Reading a nanobody's interface with baseplate assembly protein J

The target, baseplate assembly protein J (GpJ) from Gammaproteobacteria: MRPVADRLTVQSARIVDYEIDAVLYLYPTPEYEPILQDVQARLARYTAEQHRIGRDIVRSAIFAALHAPGVQRVNLKTPAKDMVLDKTQASFCTRSEVIIGGSDE

The starting nanobody: EVQLLESGGGEVQPGGSLRLSCAASGFTVSSYIMSWYRQAPGKQREWVSTILRHGNTFYAESVKGRFTISRDNAKNTLYLQMSSLRAEDTAVYYCARGPDGRLALIGYGGDLVWGQGTLVTVKP

A model of the two together, with the target as the first chain:
């Protein structure tokens, strides 16, 4: 039983680009900067880990990355649907644009 | 020199409409996340709407369906079309420029460039 991986080294993966657009709503706090830094790190980790052959981009996983402690709600607009990648494809996140939505608490 | 100059504010009756403009200089509006904020007397500045670099838009729940953010890249100008105005929309409205990085995370106040503001008053 030979691993299929030995044959995959013959073929270059095709890059499939995606973007992330979202609004975060935070619980009221005077110290939101640590929350933003945590979200940035979590999202960077997700996009780096998914930049591998055959790794899907899944909306629910993006929600989980963005929903760090202190985040009340996430409105994820892009990607609008999951991206299923086959063994010839790898994803690359070209842009992440995440903003803090206001609340009047 | 980076500058944002808001205009179009004024007095309007409830149910009325206004279009706010934000003329930008020293940078290209389409290269940045652009936002509108507002501050009512005695209140903290609150987020109203954002247009992302590639054109996707977001709105605060309190204005969704009534306000439309847009931009004219040829005029390097950001707009906020406001309709169905209510007394609670009375505020100074500010245009704000966000970051231009590949991973852009906008918090309140810290990394934003602000305009001077334009007053919108909704009178009964």
């Amino acid at each position: 039983m030979r691993p299929v991986a030995d044959r995959l080294t013959v073929q270059s993966a095709r890059i499939v680009d995606y973007e992330i657009d979202a609004v975060l709503y935070l619980y009221p706090t005077p110290e939101y900067e640590p929350i933003l830094q945590d979200v940035q790190a979590r999202l960077a980790r997700y996009t780096a880990e998914q930049h591998r052959i055959g790794r899907d981009i899944v909306r629910s996983a993006i929600f989980a990355a963005l929903h760090a402690p202190g985040v009340q709600r996430v409105n994820l607009k892009t990607p609008a649907k999951d991206m299923v990648l086959d063994k010839t494809q790898a994803s690359f996140c070209t842009r992440s644009e995440v903003i803090i939505g206001g609340s009047d608490e | 020199e980076v500058q944002l100059l808001e205009s179009g504010g004024g007095e309007v009756q409830p149910g009325g409409s206004l279009r706010l403009s934000c003329a930008a200089s020293g940078f290209t509006v389409s290269s940045y996340i652009m936002s509108w904020y507002r501050q009512a007397p005695g209140k903290q500045r609150e987020w109203v709407s954002t247009i992302l670099r590639h054109g996707n838009t977001f709105y605060a729940e309190s204005v969704k369906g009534r306000f439309t953010i847009s931009r004219d890249n040829a005029k390097n100008t950001l707009y906020l079309q406001m309709s169905s105005l209510r007394a609670e929309d009375t505020a100074v409205y500010y245009c704000a420029r966000g970051p231009d990085g590949r991973l852009a995370l906008i918090g309140y106040g810290g990394d934003l460039v602000w305009g001077q503001g334009t007053l919108v008053t909704v009178k009964p």

The site centers on target strand residues Ser96 to Ile100, which pair backbone to backbone with the binder's CDR3 loop. CDR2 covers a polar patch around target Asp21 and Glu97, while CDR3 side chains reach target helix residues Tyr32, Leu36 and Gln40. Numbering is sequential along each chain, without an antibody scheme.

All structures and effects on binding here are computed, not measured. Each round makes substitutions in the template, the best binder so far.

Problem 1. Binder Leu52 rests on target Asp21 and Glu97, His54 hydrogen-bonds to target Glu19 and Asp21, and Arg102 lies against target Phe92 and Thr94. Would you expect Leu52Trp/His54Gly/Arg102Glu to loosen the binder's hold?

Solution. Yes, the predicted hold loosens greatly, and no reliable pose emerges. Losing histidine's hydrogen bonds while adding bulk nearby may be responsible.

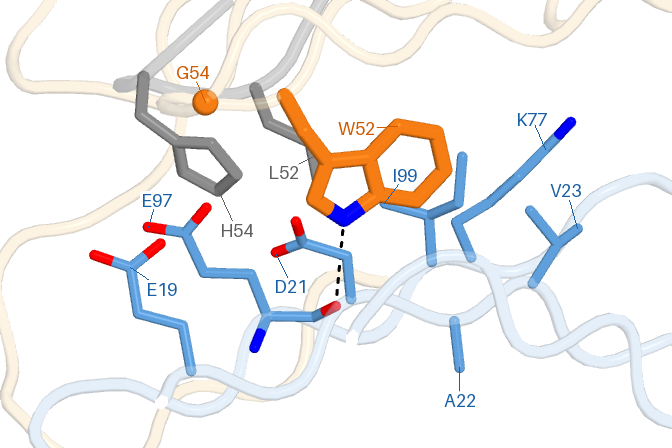
Leu52Trp/His54Gly near target Glu19, Asp21 and Glu97, with old side chains gray, new ones orange and target residues blue. Each close-up shows one of several predicted models, with close polar atoms joined by dashes; the discussion ignores those that don't recur across predictions.

Problem 2. Binder Arg53 forms a salt bridge with target Glu97, Arg102 pairs with the backbone of target Ser96, and Gly109 grazes target Tyr32. Does Arg53Ser/Arg102Ser/Gly109Ala reduce binding?

Solution. No, predicted binding holds, and the template stays. Ser53 hydrogen-bonds to target Glu97, Ser102 makes no lasting contact, and Ala109 still only grazes the target. Neither arginine appears essential.

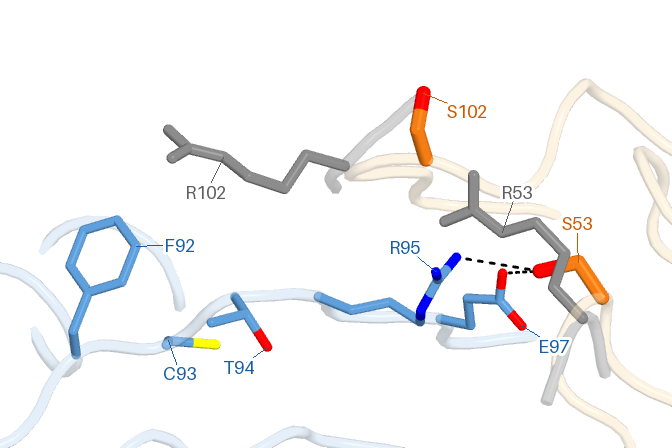
Arg53Ser/Arg102Ser near target Phe92, Thr94 and Glu97.

Problem 3. Besides those arginine contacts, binder Leu105 nestles among target Leu36, Gln40 and Val98. Would Arg53Met/Arg102Trp/Leu105Trp make the binder better?

Solution. Probably not; it is predicted to be far worse. Its placement is uncertain, but tryptophan at 105 may be too large for the space between helix and strand.

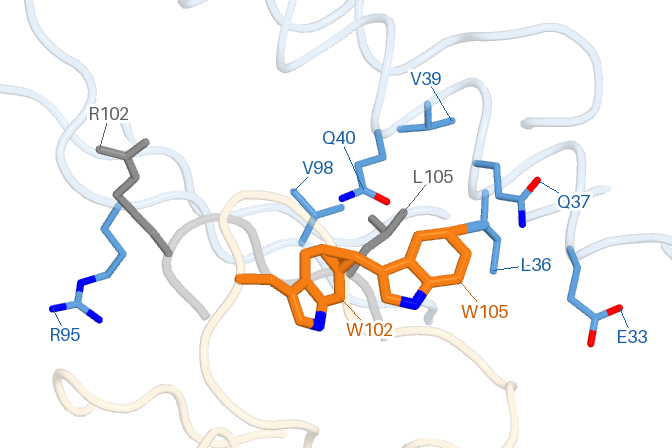
Leu105Trp/Arg102Trp near target Leu36, Gln40, Arg95 and Val98.

Problem 4. Binder Leu52 and His54 both meet target Asp21, while Tyr108 lies against target Tyr32 and Ile100. What does Leu52Asn/His54Glu/Tyr108Thr do to the strength of the complex?

Solution. It weakens the modelled complex and leaves the pose unresolved. Target Glu19 and Asp21 could repel the new glutamate, and the other substitutions give up hydrophobic surface.

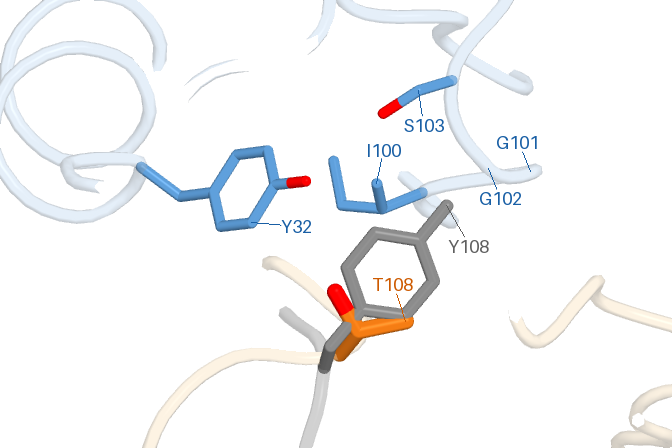
Tyr108Thr near target Tyr32, Ile100 and Gly102.

Problem 5. Binder Arg53 offsets the charge of target Glu97, and Arg102 touches target Phe92. Would the Arg53Asp/Arg102Gln variant outcompete the template?

Solution. No, it is predicted to lose badly, with no dependable pose. Since serines were tolerated at both positions, repulsion between binder Asp53 and target Glu97 is a reasonable suspect.

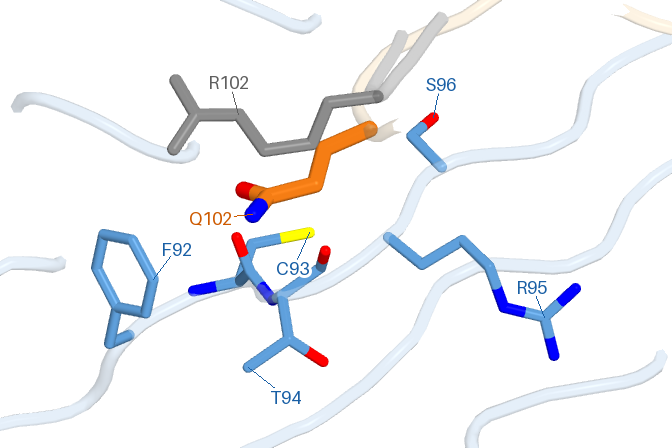
Arg102Gln near target Phe92, Thr94 and Ser96.

Problem 6. Binder Thr50 touches target Ile99, His54 hydrogen-bonds to target Glu19 and Asp21, and Tyr108 covers target Ile100. Would you expect Thr50Leu/His54Asn/Tyr108Val to loosen the hold?

Solution. Yes, the computed hold is much looser. No contacts can be trusted, though the shorter side chains at 54 and 108 may fail to reach their partners.

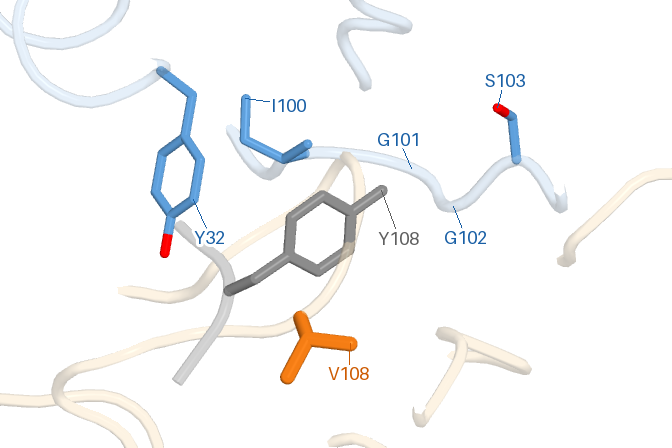
Tyr108Val, laid onto the template's pose, near target Tyr32 and Ile100.

Problem 7. Binder Ile33 touches target Glu97, Phe58 spreads over target Asp21, Ala22, Val23, Lys77 and Ile99, and Tyr108 meets target Tyr32. Does Ile33Tyr/Phe58Trp/Tyr108Met reduce binding?

Solution. Yes, predicted binding falls sharply. The binder finds no settled position, perhaps because two larger side chains crowd a closely fitted surface.

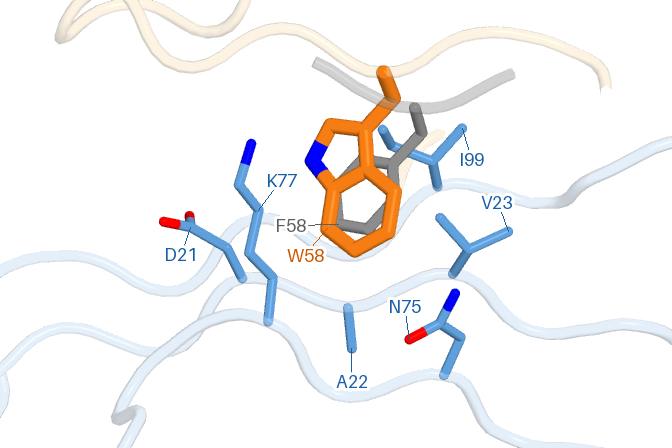
Phe58Trp near target Val23, Lys77 and Ile99.

Problem 8. Binder Arg53 bridges to target Glu97, and Arg102 runs along target Phe92 and Thr94. Would Arg53Tyr/Arg102Tyr make the binder better?

Solution. Probably not; it looks far worse in the prediction, with no clear pose. Rigid rings may not fit where flexible arginines or small serines do, though either position could be responsible.

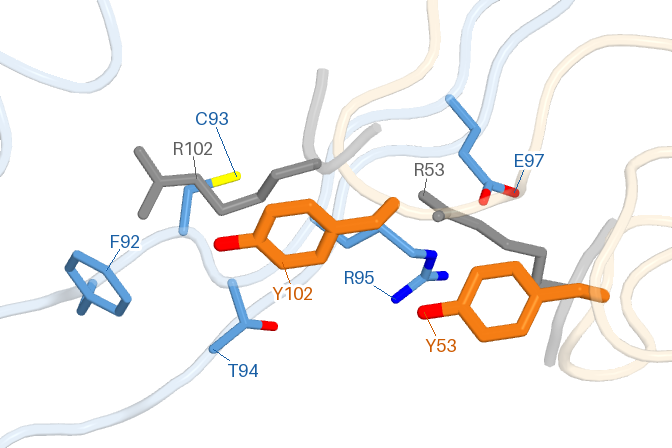
Arg53Tyr/Arg102Tyr near target Phe92, Arg95 and Glu97.

Problem 9. Binder Leu103 touches target Gln40 and Ser96, Ala104 pairs with target Ser96 and Val98, and Tyr108 covers target Tyr32, Ile100 and Gly102. What does Leu103Phe/Ala104Ile/Tyr108Leu do to the strength of the complex?

Solution. It strengthens the modelled complex, and all three substitutions enter the template. Phe103 lies against target Cys93, Arg95 and Ser96, and Ile104 keeps the backbone pairing. Leu108 retains a backbone hydrogen bond to target Tyr32 and contact with target Ile100. Elsewhere, binder Glu61 gains a salt bridge to target Arg73. The new ring and isoleucine's preference for strands may both help, but neither is tested alone.

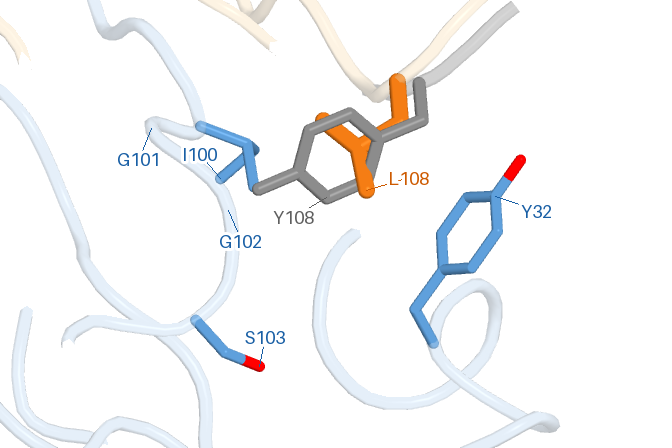
Tyr108Leu near target Tyr32, Ile100 and Gly102.

Problem 10. Binder Phe58 now covers target Asp21, Ala22, Val23, Asn75 and Lys77, and Arg102 hydrogen-bonds to the backbone of target Thr94. Would the Phe58Met/Arg102Glu variant outcompete the template?

Solution. No, it would be expected to lose. Met58 touches only target Val23, Lys77 and Ile99, and Glu102 keeps just the backbone pairing with target Ser96. A flat ring probably covers the patch under position 58 better than a flexible chain.

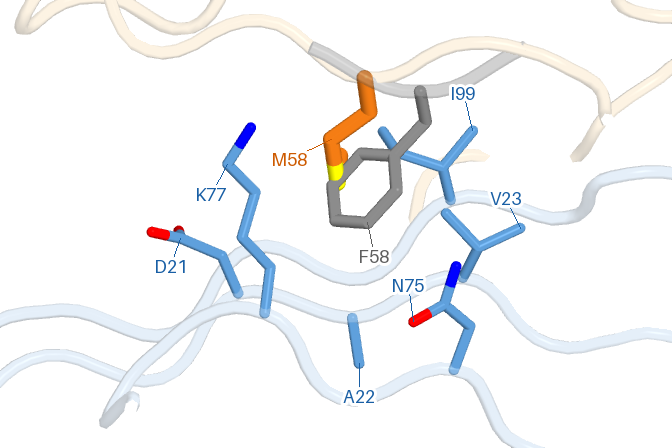
Phe58Met near target Asp21, Val23 and Lys77.

Problem 11. Binder Thr57 and Leu108 make backbone hydrogen bonds to target Lys77 and Tyr32 respectively, and Phe103 rests on target Cys93, Arg95 and Ser96. Would you expect Thr57Val/Phe103Tyr/Leu108Tyr to loosen the hold?

Solution. No, the predicted hold tightens, and this becomes the template. Val57 keeps its backbone bond, Tyr103 hydrogen-bonds to the backbone of target Cys93, and Tyr108 contacts target Leu26, Tyr32 and Ile100. Broader packing at 108 may contribute, although the effects cannot be separated.

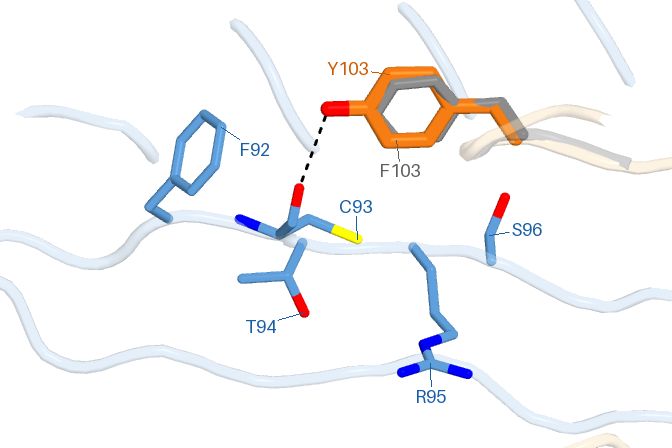
Phe103Tyr near target Cys93, Arg95 and Ser96.

Problem 12. Binder Phe58 covers target Val23, Ile106 pairs with target Val98 and Ile100 while touching Ile99 between them, and Gly107 brushes target Leu36. Does Phe58Gln/Ile106His/Gly107Ile reduce binding?

Solution. Yes, computed binding drops steeply, and the pose is uncertain. Two hydrophobic side chains become polar, and replacing glycine may also strain the loop.

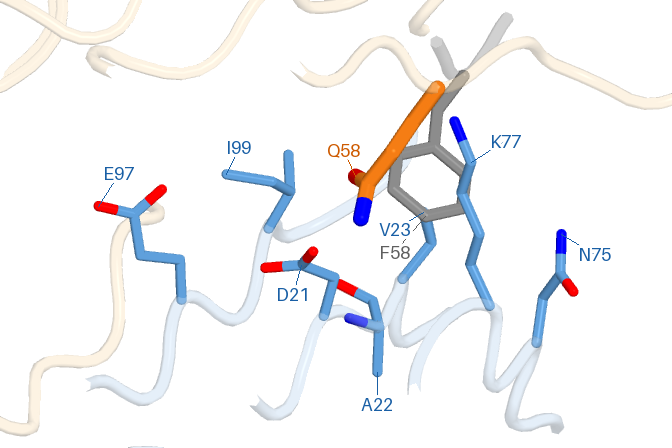
Phe58Gln near target Ala22, Val23 and Lys77.

Problem 13. Binder Arg53 bridges to target Glu97, His54 now hydrogen-bonds to target Glu19 and Arg95, and Ile106 sits against target Ile99. Would Arg53Pro/His54Asn/Ile106Gln make the binder better?

Solution. Probably not; it is predicted to be much worse and cannot be placed reliably. Proline lacks the backbone NH that could bond to target Glu97, and glutamine seems a poor partner for target Ile99.

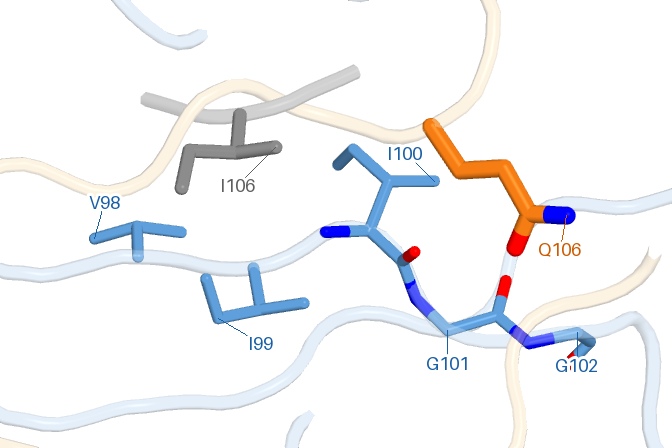
Ile106Gln, laid onto the template's pose, near target Val98, Ile99 and Ile100.

Problem 14. Binder Leu52 touches target Asp21, Glu97 and Ile99, Tyr103 hydrogen-bonds to target Cys93, and Tyr108 meets target Leu26, Tyr32 and Ile100. What does Leu52Phe/Tyr103Phe/Tyr108Leu do to the strength of the complex?

Solution. Nothing notable is predicted, so the template stays. Phe52 keeps the same partners, Phe103 loses the hydrogen bond, and Leu108 loses target Leu26. New contacts from binder Trp47 to target Tyr25 and binder Arg102 to target Thr94 may compensate.

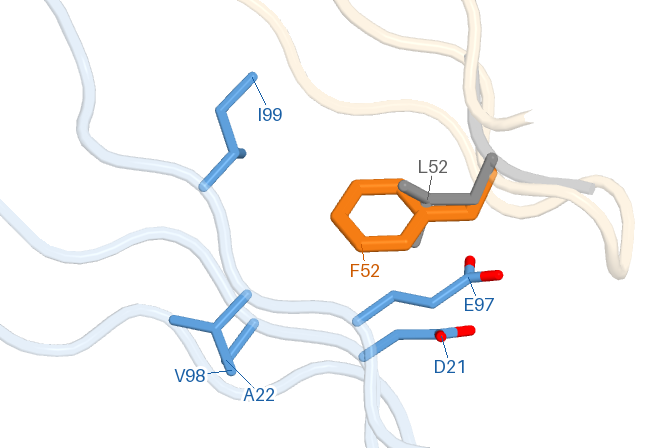
Leu52Phe near target Asp21, Glu97 and Ile99.

Problem 15. Binder Ile33 touches target Glu97 and Ile99, Ile104 pairs with the target strand, and Leu105 sits among target Leu36, Gln40, Val98 and Ile100. Would the Ile33Phe/Ile104Val/Leu105Arg variant outcompete the template?

Solution. No, it is expected to lose by a wide margin. There is no trustworthy pose, but burying arginine's charge in a mostly hydrophobic pocket is probably costly.

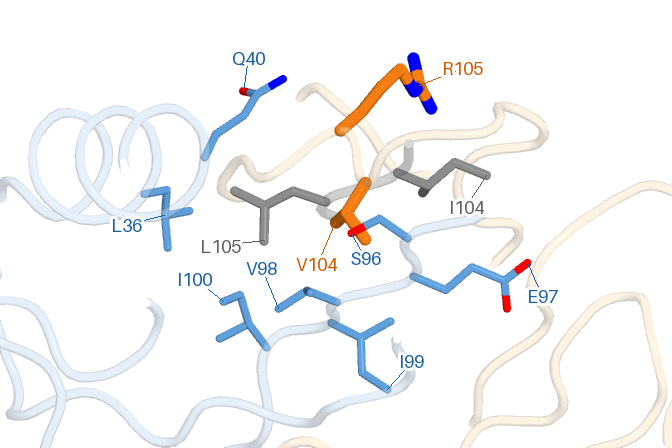
Ile104Val/Leu105Arg near target Leu36, Gln40 and Val98.

Problem 16. Binder His54 hydrogen-bonds to target Glu19 and Arg95, and Tyr103 to the backbone of target Cys93. Would you expect His54Ile/Tyr103Phe to loosen the hold?

Solution. Yes, the modelled hold loosens greatly, leaving no definite pose. Phe103 was tolerated earlier, so suspicion falls on Ile54, whose side chain cannot hydrogen-bond to this charged patch.

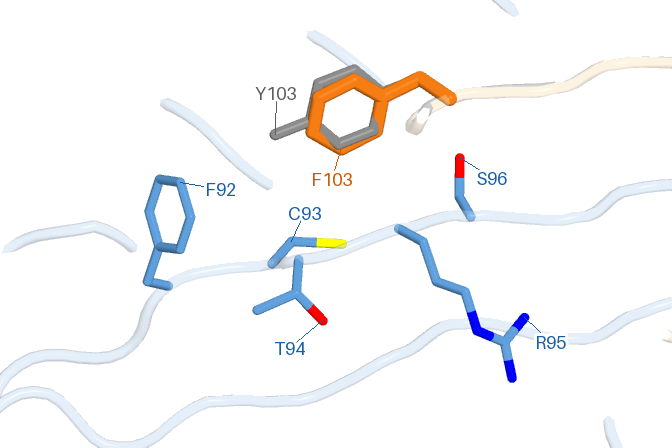
Tyr103Phe near target Cys93, Arg95 and Ser96.

Problem 17. Binder Tyr103 lies against target Cys93 and Arg95, while Gly110 has no consistent target partner. Does Tyr103Phe/Gly110Lys reduce binding?

Solution. No, predicted binding increases, and both substitutions join the template. Phe103 rests on target Arg95 and Ser96, Lys110 forms a salt bridge with target Glu33, and binder Trp47 gains a backbone bond to target Gly102. The added charge pair is a plausible cause, though it is not tested alone.

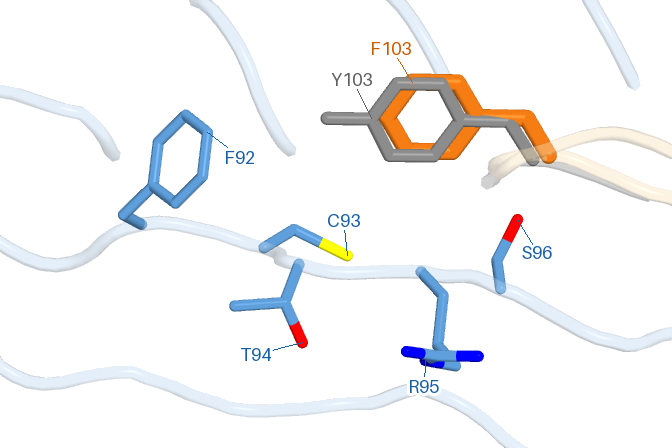
Tyr103Phe beside the target stretch from Phe92 to Ser96.

Problem 18. Binder Phe58 covers target Val23 and Lys77, Ile104 pairs with target Ser96 and Val98, and Leu105 fits among target Leu36, Val39, Gln40, Val98 and Ile100. Would Phe58Leu/Ile104Leu/Leu105Trp make the binder better?

Solution. Probably not; the prediction is far worse and gives no firm pose. As in round 3, tryptophan may overfill the pocket, and losing the ring at 58 could add to the cost.

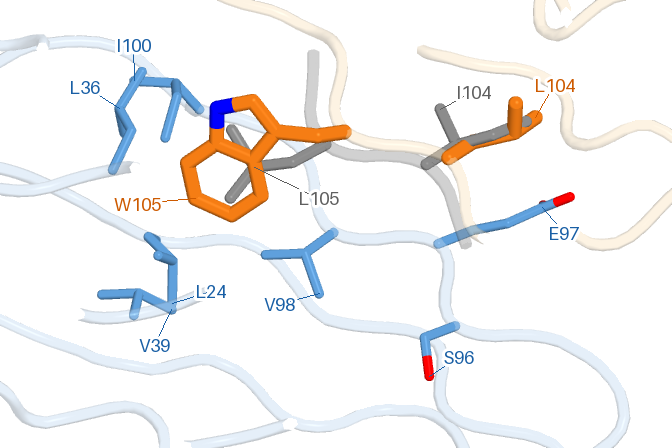
Ile104Leu/Leu105Trp near target Leu36, Val39 and Val98.

The best design comes from round 17 and is predicted to bind far better than the start. It carries Thr57Val/Leu103Phe/Ala104Ile/Gly110Lys: EVQLLESGGGEVQPGGSLRLSCAASGFTVSSYIMSWYRQAPGKQREWVSTILRHGNVFYAESVKGRFTISRDNAKNTLYLQMSSLRAEDTAVYYCARGPDGRFILIGYGKDLVWGQGTLVTVKP

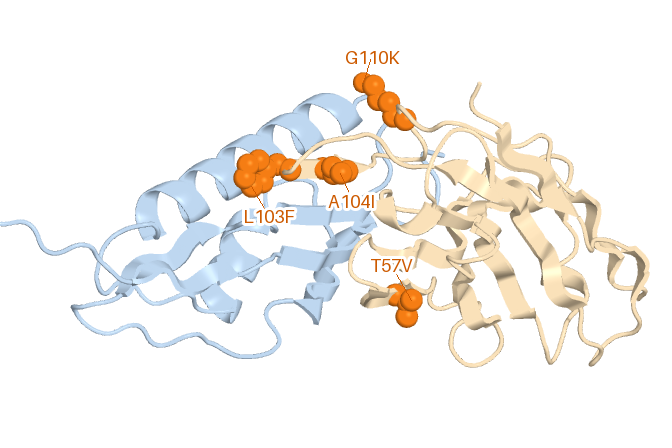
The final complex, with the target pale blue, the binder pale orange and side chains that differ from the start as orange spheres.

The predictions favor a binder whose residues 102, 104 and 106 pair with the backbone of target Ser96, Val98 and Ile100. Around that pairing they favor an aromatic ring at 103, isoleucine at 104 and 106, leucine at 105 between target helix and strand, and lysine at 110 facing target Glu33. Tyrosine suits 108, with leucine tolerated.

In CDR2 they favor histidine at 54 for the charged patch, phenylalanine at 58 over target Val23, leucine or phenylalanine at 52, and arginine or serine at 53 to bond with target Glu97. They disfavor acidic residues at 53 and 54, bulk or charge at 105, and polar residues at 58 and 106. Because every round combines substitutions, each of these preferences remains an inference.